# Fitting a minibinder to a bacterial aminopeptidase

A protein surface that mixes greasy and polar groups poses an awkward problem. A binder has to cover the hydrocarbon while giving nearby charges and amides something in return for the water they lose. This site on a bacterial aminopeptidase is such a surface: a largely helical patch where leucines lie among threonines, asparagines and charged residues.

Target sequence: MPDRAHHHPVDPELLPGARNAIDTCLRLKPQERITIITDTVTRGIAGALQSEVERVGSDYSLFVLEHHARRPLKYMPEIILDDLALSQVSIFAAQSQPGDLSARTQMTNVVNRHHIRHAHMVNINRQIMLEGMRADFCAVDELSQRLV

Starting binder, a 93-residue helical minibinder: HLSLSEQLDEALRIARENPRNYQIVESVLFFYATVIAQLARTNPRAAAEIQKILQRAIDTFDEVQRTGSEELMEEVLRLMEEIRELLKEAIRQ

Computed backbone of the complex, before any changes:
């Protein structure tokens, strides 16, 4: 079951970075569905993202990894991969852990097979979210995924 | 702009120059995983074969992360070289 619960308390300082991710980087549309994957440590940032998704009006699911499996994840939980396959947009906003590369690879395979617009926000933290308001947040995310 | 083939080469060079920086090596492995996932859209059989080699590299890298073994890291890097060559060949087709 997704962890789409009641609203997580939102730190207003995170909202501009979250809006940039949702509106500028991902260009989420109200008719699109988005899957948000996060962890306990990153839940506050995911809450800001969730708030911005609700503002746009899109259907969404949110998963907190620790609620679905022990970490480090060897495999991504099937319920998460199945949910991801239903969405047009997705966010992975969580800390990496040693040994979780296979699980993230499973996610990437689903993302590419279904042509999902995906933000890979690995090891995102408060400082990055705040500084993203002053820099091109999309460019920072792309650099994190590329080694050029 | 670097071509995909040039990006594959550059990624491996960076990993080889930084074998004690596990975050860098992990990032390169993940980059290769994304390229394999894209290949699966047009050449699923080649992608499936290369994925098996990637899984061996990932499993070996998991052991490096547990043990700090330089010998196993050398094996990870050799497997990444094999993946790079297979990806470059598959992309030319």
């Amino acid at each position: 079951m997704p962890d789409r619960a009641h609203h997580h308390p939102v730190d207003p300082e995170l909202l501009p970075g979250a809006r940039n991710a949702i509106d500028t980087c991902l260009r989420l549309k109200p008719q699109e569905r988005i899957t948000i994957i996060t962890d306990t440590v990153t839940r506050g940032i995911a809450g800001a993202l969730q708030s911005e998704v609700e503002r746009v009006g899109s259907d969404y699911s949110l998963f907190v990894l620790e609620h679905h499996a022990r970490r480090p994840l060897k495999y991504m939980p099937e319920i998460i991969l199945d949910d991801l396959a239903l969405s047009q947009v997705s966010i992975f906003a969580a800390q990496s852990q040693p040994g979780d590369l296979s699980a993230r690879t499973q996610m990437t395979n689903v993302v590419n097979r279904h042509h999902i617009r995906h933000a890979h926000m690995v090891n995102i933290n408060r400082q990055i979210m705040l500084e993203g308001m002053r820099a091109d947040f999309c460019a920072v995310d792309e650099l994190s995924q590329r080694l050029v | 702009h670097l071509s995909l083939s040039e990006q594959l080469d550059e990624a491996l060079r960076i990993a080889r120059e930084n074998p004690r920086n596990y975050q860098i090596v992990e990032s390169v492995l993940f980059f290769y995983a994304t390229v394999i996932a894209q290949l699966a859209r047009t050449n699923p059989r080649a992608a499936a074969e290369i994925q098996k080699i990637l899984q061996r590299a990932i499993d070996t890298f998991d052991e490096v992360q547990r043990t700090g073994s330089e010998e196993l890291m050398e094996e990870v890097l050799r497997l990444m070289e094999e993946i790079r060559e297979l990806l470059k060949e598959a992309i030319r087709q």

Nothing here was measured at the bench, and every structure and change in binding is a model's prediction.

At the start, the binder's second helix laid Leu29, Phe30, Ala33 and Ala37 along the target stretch from Leu101 to Asn112, while its third helix contacted target Pro98, Leu101 and Ser102. A script chose the substitutions. Each trial was made on, and compared with, the best design so far, called the template.

## 1. Q7R and I14S

Together, Q7R and I14S raised predicted affinity sharply. Binder position 7, on the first helix, had no consistent target contact as either glutamine or arginine, and position 14 gave up a faint touch on target Leu147. Binder Asp59 and Asp62 also lost their salt bridges to target Lys74. These contacts do not explain the gain, but both substitutions entered the template.

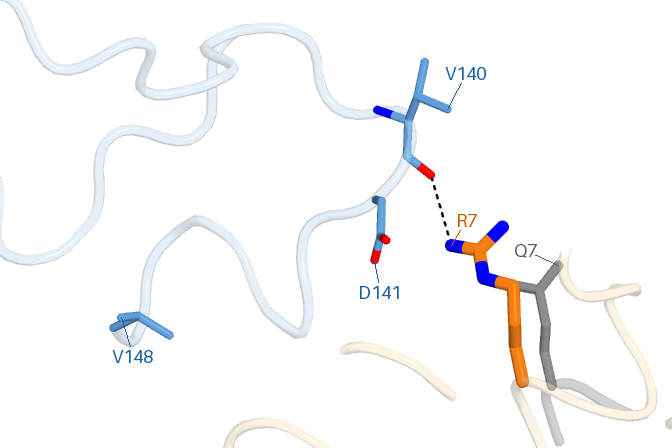
Q7R near target Val140, Asp141 and Val148, with the old side chain in gray, the new one in orange and target residues in blue. Here and below, any dashes link polar atoms that lie close in one sampled model; the description keeps to bonds found in a majority of the models.

## 2. R7K, A37L and Q51Y

With R7K, A37L and Q51Y, the design was far less likely to bind, by the model, which could no longer place it reliably. Binder Ala37 had nestled against target Thr108, Asn109 and Asn112, so leucine may have been too bulky there. The other substitutions could also have contributed, and none was kept.

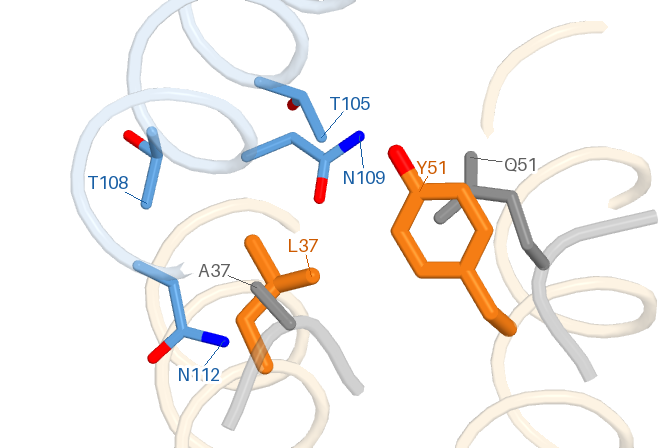
A37L and Q51Y beside target Thr105, Thr108, Asn109 and Asn112.

## 3. Q38R

Q38R gave higher predicted affinity. On the second helix, binder Gln38 had only grazed target Asn112. Arginine hydrogen-bonded to that residue and packed against it, Ser144 and Gln145. Its long side chain, tipped with hydrogen-bond donors, probably suited a polar patch beyond glutamine's reach. Arg38 joined the template.

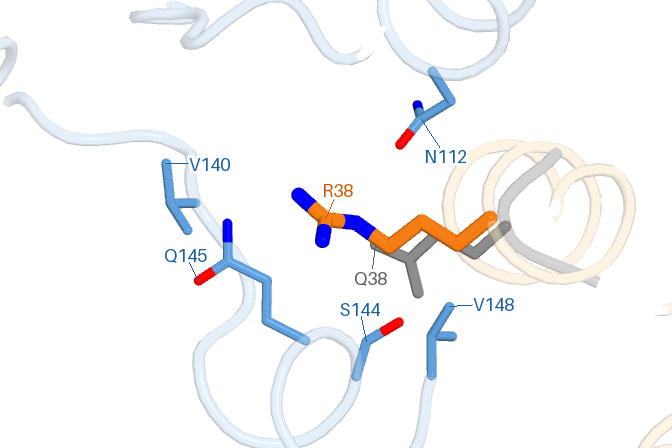
Q38R with target Asn112, Ser144 and Gln145.

## 4. F61V

Predicted affinity fell steeply with F61V. Neither side chain at this third-helix position held a lasting target contact, yet binder Glu26 lost its salt bridge to target Arg104. The large ring may have supported the binding helices from within the binder. Phe61 stayed.

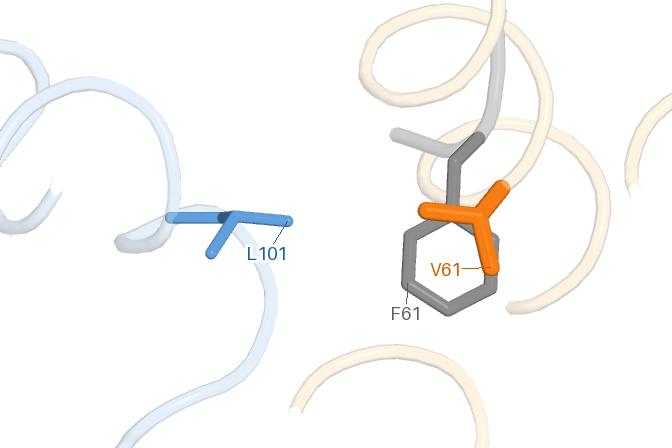
F61V near target Leu101.

## 5. Q23E, E26D and F30Y

The combination of Q23E, E26D and F30Y was more likely to bind, by the model. Binder position 23 still only brushed target Asn123. The shorter Asp26 kept the salt bridge to target Arg104 and stayed near the like-charged Asp100, but no longer packed on Leu101. Binder Tyr30 covered the same target residues as phenylalanine had: Leu101, Arg104, Thr108 and His120. The contacts single out no cause, and all three substitutions were carried forward.

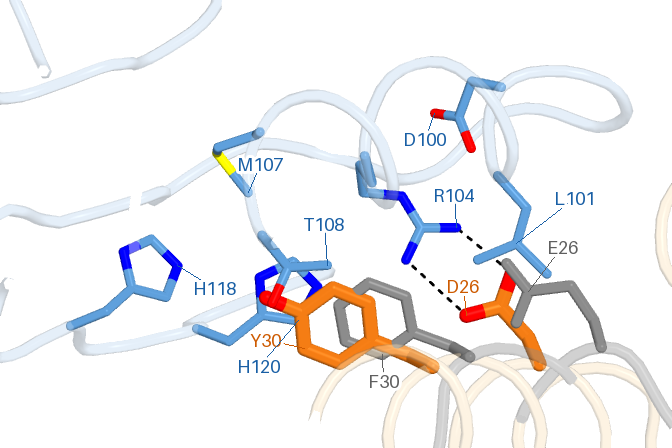
F30Y and E26D among target Asp100, Leu101, Arg104, Thr108 and His120.

## 6. D26K, Y30L and Q51K

D26K, Y30L and Q51K made binding much less likely in the model and left no trustworthy pose. Binder Gln51 had been out of steady contact, but the other substitutions removed both the acid and the ring that met target Arg104. Losing them together is a plausible explanation. The template was unchanged.

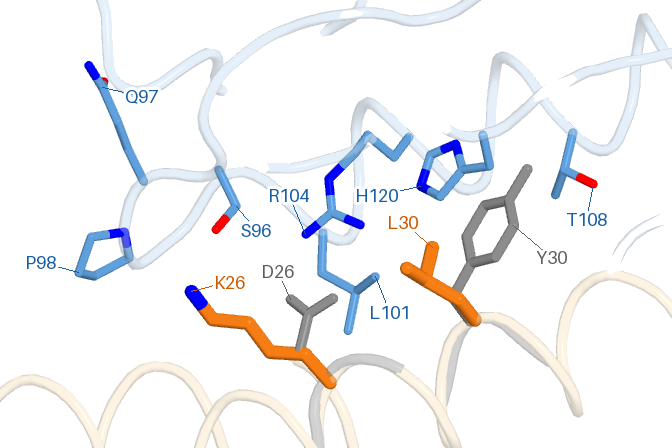
Y30L and D26K, with the variant laid onto the earlier design's pose, near target Leu101, Arg104 and His120.

## 7. D26K, Q65E and L72A

Predicted affinity was about level after D26K, Q65E and L72A. Binder Lys26 swapped partners, forming a salt bridge with target Asp100 and hydrogen bonds to Ser96 and the Gln97 backbone, while facing the like charge of Arg104. Binder Glu65 added a hydrogen bond to the backbone of target Gly99, and position 72 stayed off the interface. Gains and costs may have cancelled, and the template stood.

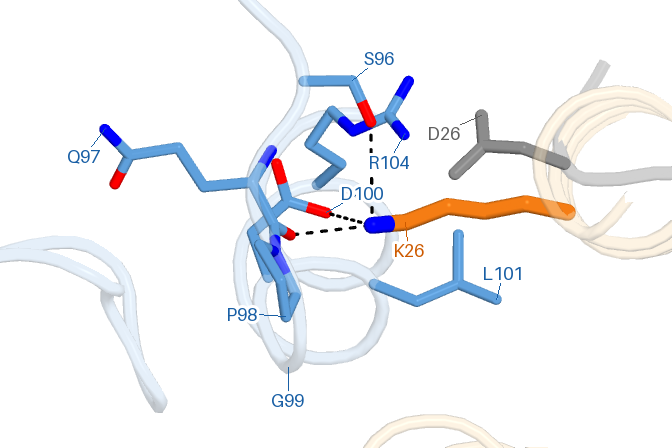
D26K beside target Ser96, Gln97, Asp100 and Arg104.

## 8. A37P and D62I

Pairing A37P with D62I lowered predicted affinity greatly. Binder Ile62 packed on target Gly99, but Pro37 lost alanine's contact with target Asn109. The pose shifted, and binder Arg38 and Arg41 lost their hydrogen bonds to target Asn112. Proline lacks the backbone NH that a helix relies on, making it the likelier cause. Both were discarded.

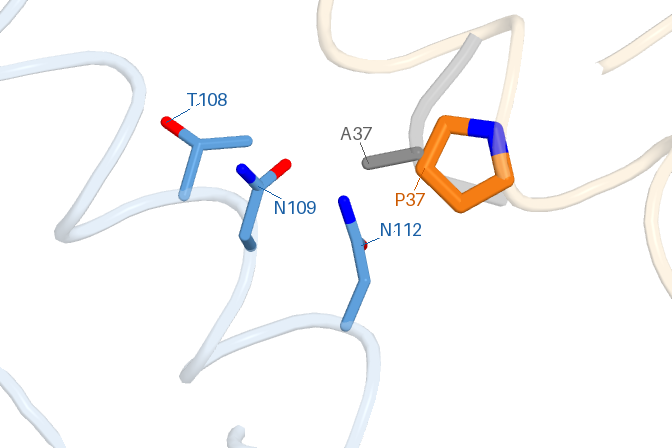
A37P facing target Thr108, Asn109 and Asn112.

## 9. Y30L and T34A

Y30L with T34A was less likely to bind, by the model. Binder Leu30 still met target Leu101, Arg104 and His120, but traded Thr108 for Thr105. Binder Ala34 touched target Leu147 in place of threonine's glancing contacts. A branched side chain may cover this patch less well than a flat ring, though the pair could not establish that. Neither was adopted.

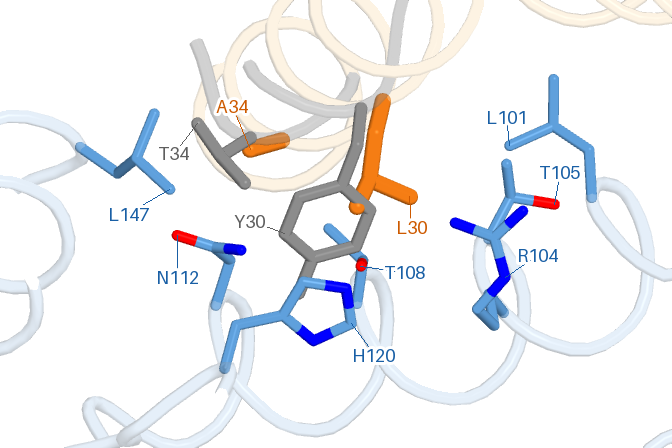
Y30L and T34A with target Leu101, Arg104, Thr105, His120 and Leu147.

## 10. Y30S, A37S and R38D

A large drop in predicted affinity followed Y30S, A37S and R38D. Binder Ser30 scarcely reached target Leu101 and Arg104, and Asp38 lost arginine's hydrogen bond and packing. Binder Ser37 did hydrogen-bond to target Asn109 and Asn112, apparently too little to offset the loss of two large side chains. The template was retained.

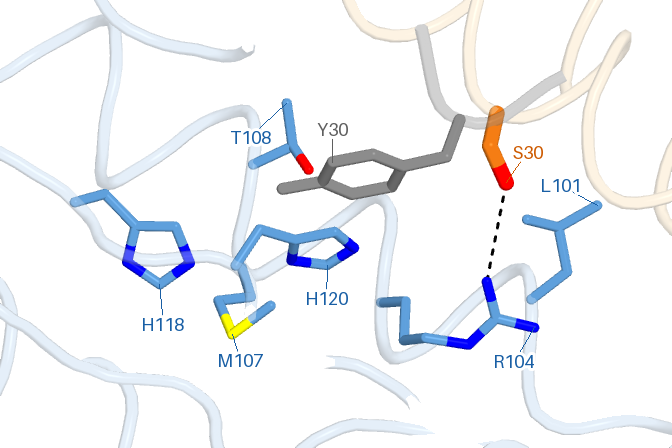
Y30S near target Leu101, Arg104, Thr108 and His120.

## 11. T34A

Alone, T34A left predicted affinity essentially unchanged. Binder Thr34 had only skimmed target Thr108, Asn112 and Ser144, and alanine still skimmed the first two, so little was at stake. This points to Y30L as the source of the loss in trial 9. Thr34 remained.

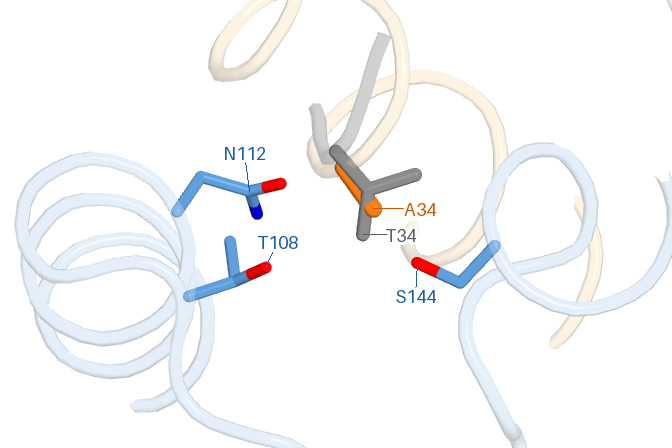
T34A beside target Thr108, Asn112 and Ser144.

## 12. D26K

By the model, D26K on its own made the design less likely to bind. Binder Lys26 again engaged target Ser96, Gln97 and Asp100, but the pose moved and binder Arg38 stopped packing on target Asn112. Turning the salt bridge with target Arg104 into a repulsion probably carried a cost, which the accompanying substitutions in trial 7 may have offset. Asp26 was kept.

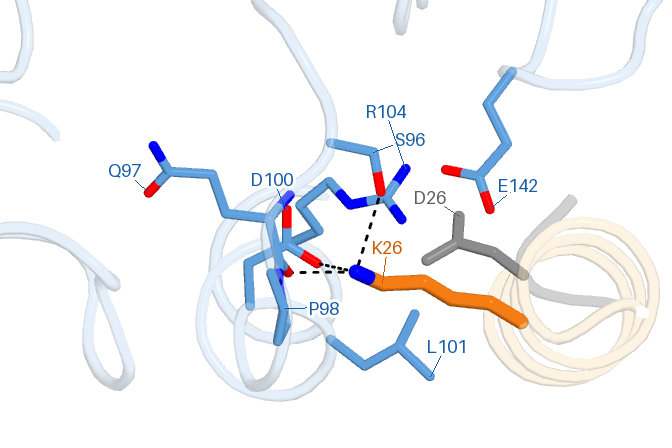
D26K between target Asp100 and Arg104, with Ser96 and Gln97 nearby.

## 13. R7N and Q65E

Predicted affinity was far lower with R7N and Q65E. In the template, binder Arg7 had come to rest on target Leu143, which the shorter asparagine hardly reached. Binder Glu65 again bonded to the backbone of target Gly99, while binder Gln55 lost its hydrogen bond to target Ser102. Since Q65E had been tolerated in trial 7, R7N is the stronger suspect. Neither went forward.

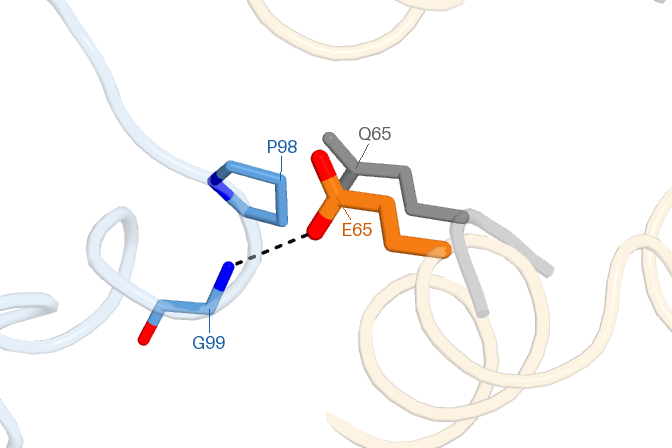
Q65E next to target Pro98 and Gly99.

## 14. S27E

S27E made no appreciable difference to predicted affinity. Neither serine nor glutamate at this second-helix position engaged the target consistently. A salt bridge appeared between binder Arg38 and target Asp141 without evident benefit, and the template kept Ser27.

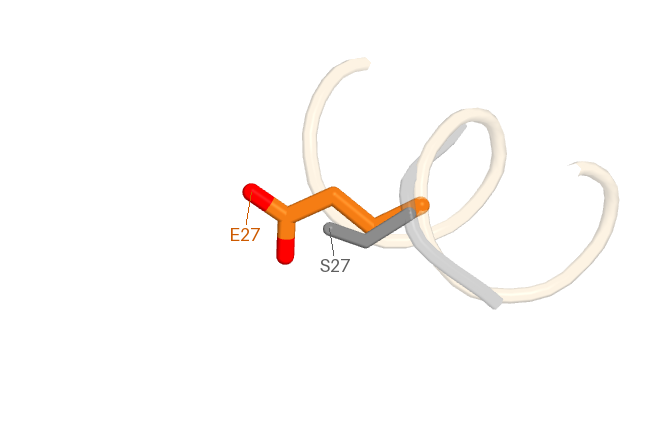
S27E, with no target residue close enough to be drawn.

## 15. A33Q

The model judged A33Q far less likely to bind. Binder Ala33 had sat against target Thr105. Glutamine added packing on Thr108 and a hydrogen bond to Asn109, but binder Arg38 lost its packing on target Asn112. The longer side chain may have wedged apart closely fitted helices, despite its extra contacts. Ala33 stayed.

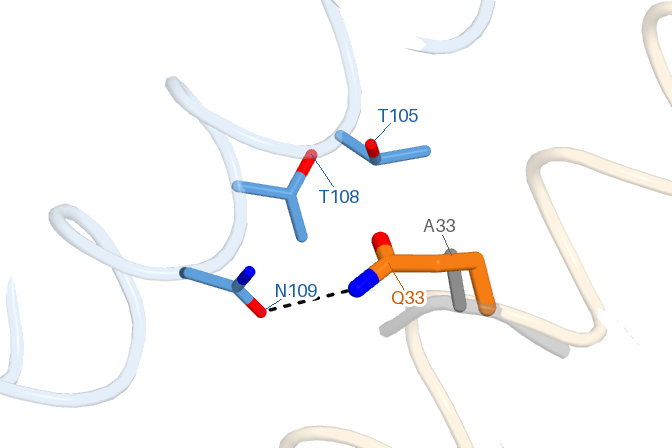
A33Q against target Thr105, Thr108 and Asn109.

## 16. V35Y and Q65T

V35Y and Q65T together gave lower predicted affinity. Binder position 35 merely exchanged a light touch on target Leu147 for one on Leu143, while Thr65 lost most of glutamine's packing on target Pro98. Threonine may be too short for that loop, though tyrosine's share is unknown. Both were dropped.

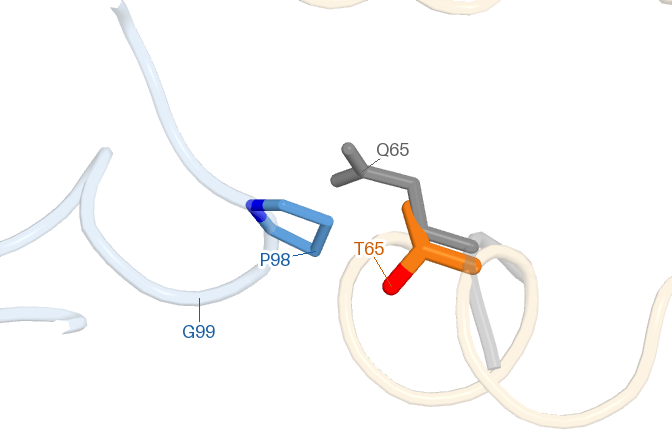
Q65T near target Pro98 and Gly99.

## 17. L12A, Y30L and Q65E

With L12A, Y30L and Q65E, binding was less likely in the model. Binder position 12 had no steady target contact before or after, and Glu65 regained its bond to the target Gly99 backbone. Binder Leu30 again traded target Thr108 for Thr105, and the pose shifted. This fits a preference for a ring at position 30, although L12A could also have loosened the binder's fold. The template stood.

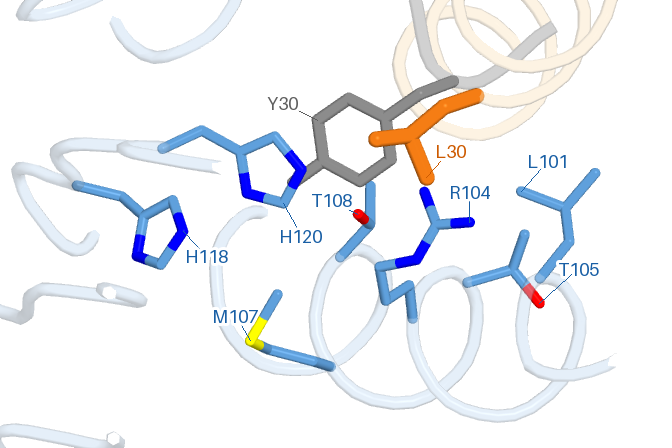
Y30L among target Leu101, Arg104, Thr105, Thr108 and His120.

## What this target wants from a binder

The best design came from trial 5 and carried Q7R, I14S, Q23E, E26D, F30Y and Q38R. Its predicted affinity was far higher than the starting design's, and its interface was modelled with confidence.

Final sequence: HLSLSERLDEALRSARENPRNYEIVDSVLYFYATVIARLARTNPRAAAEIQKILQRAIDTFDEVQRTGSEELMEEVLRLMEEIRELLKEAIRQ

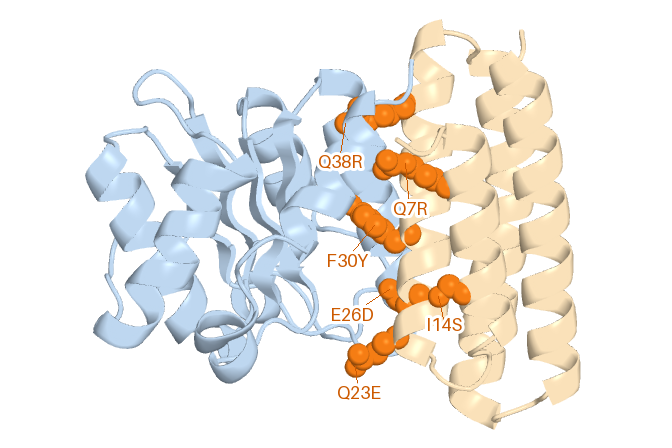
The final complex, with the target in pale blue, the binder in pale orange and side chains that differ from the start as orange spheres.

The predictions favor an interface carried by the binder's second helix: an acid at 26 for target Arg104, an aromatic ring at 30 over target Leu101, Arg104, Thr108 and His120, and arginine at 38 reaching target Asn112, Ser144 and Gln145. They favor small alanines at 33 and 37, although position 37 was only ever changed alongside others.

Around that center, the modelled complex has binder Leu29 and Ile58 on target Leu101, Arg41 bonded to target Asn112 and His115, Gln55 bonded to target Ser102, and Gln65 on target Pro98. Binder Leu4 and Ile91 cover target Leu147. Arg7, resting on target Leu143, looks worth keeping, as does Phe61 behind the interface.

The predictions argue against lysine at 26, losing the ring at 30 or 61, shortening 38, bulk at 33 and probably 37, and proline within the binding helix. On this surface, an extra hydrogen bond did not reliably raise predicted affinity, and preserving the close fit of the helices appeared to matter more.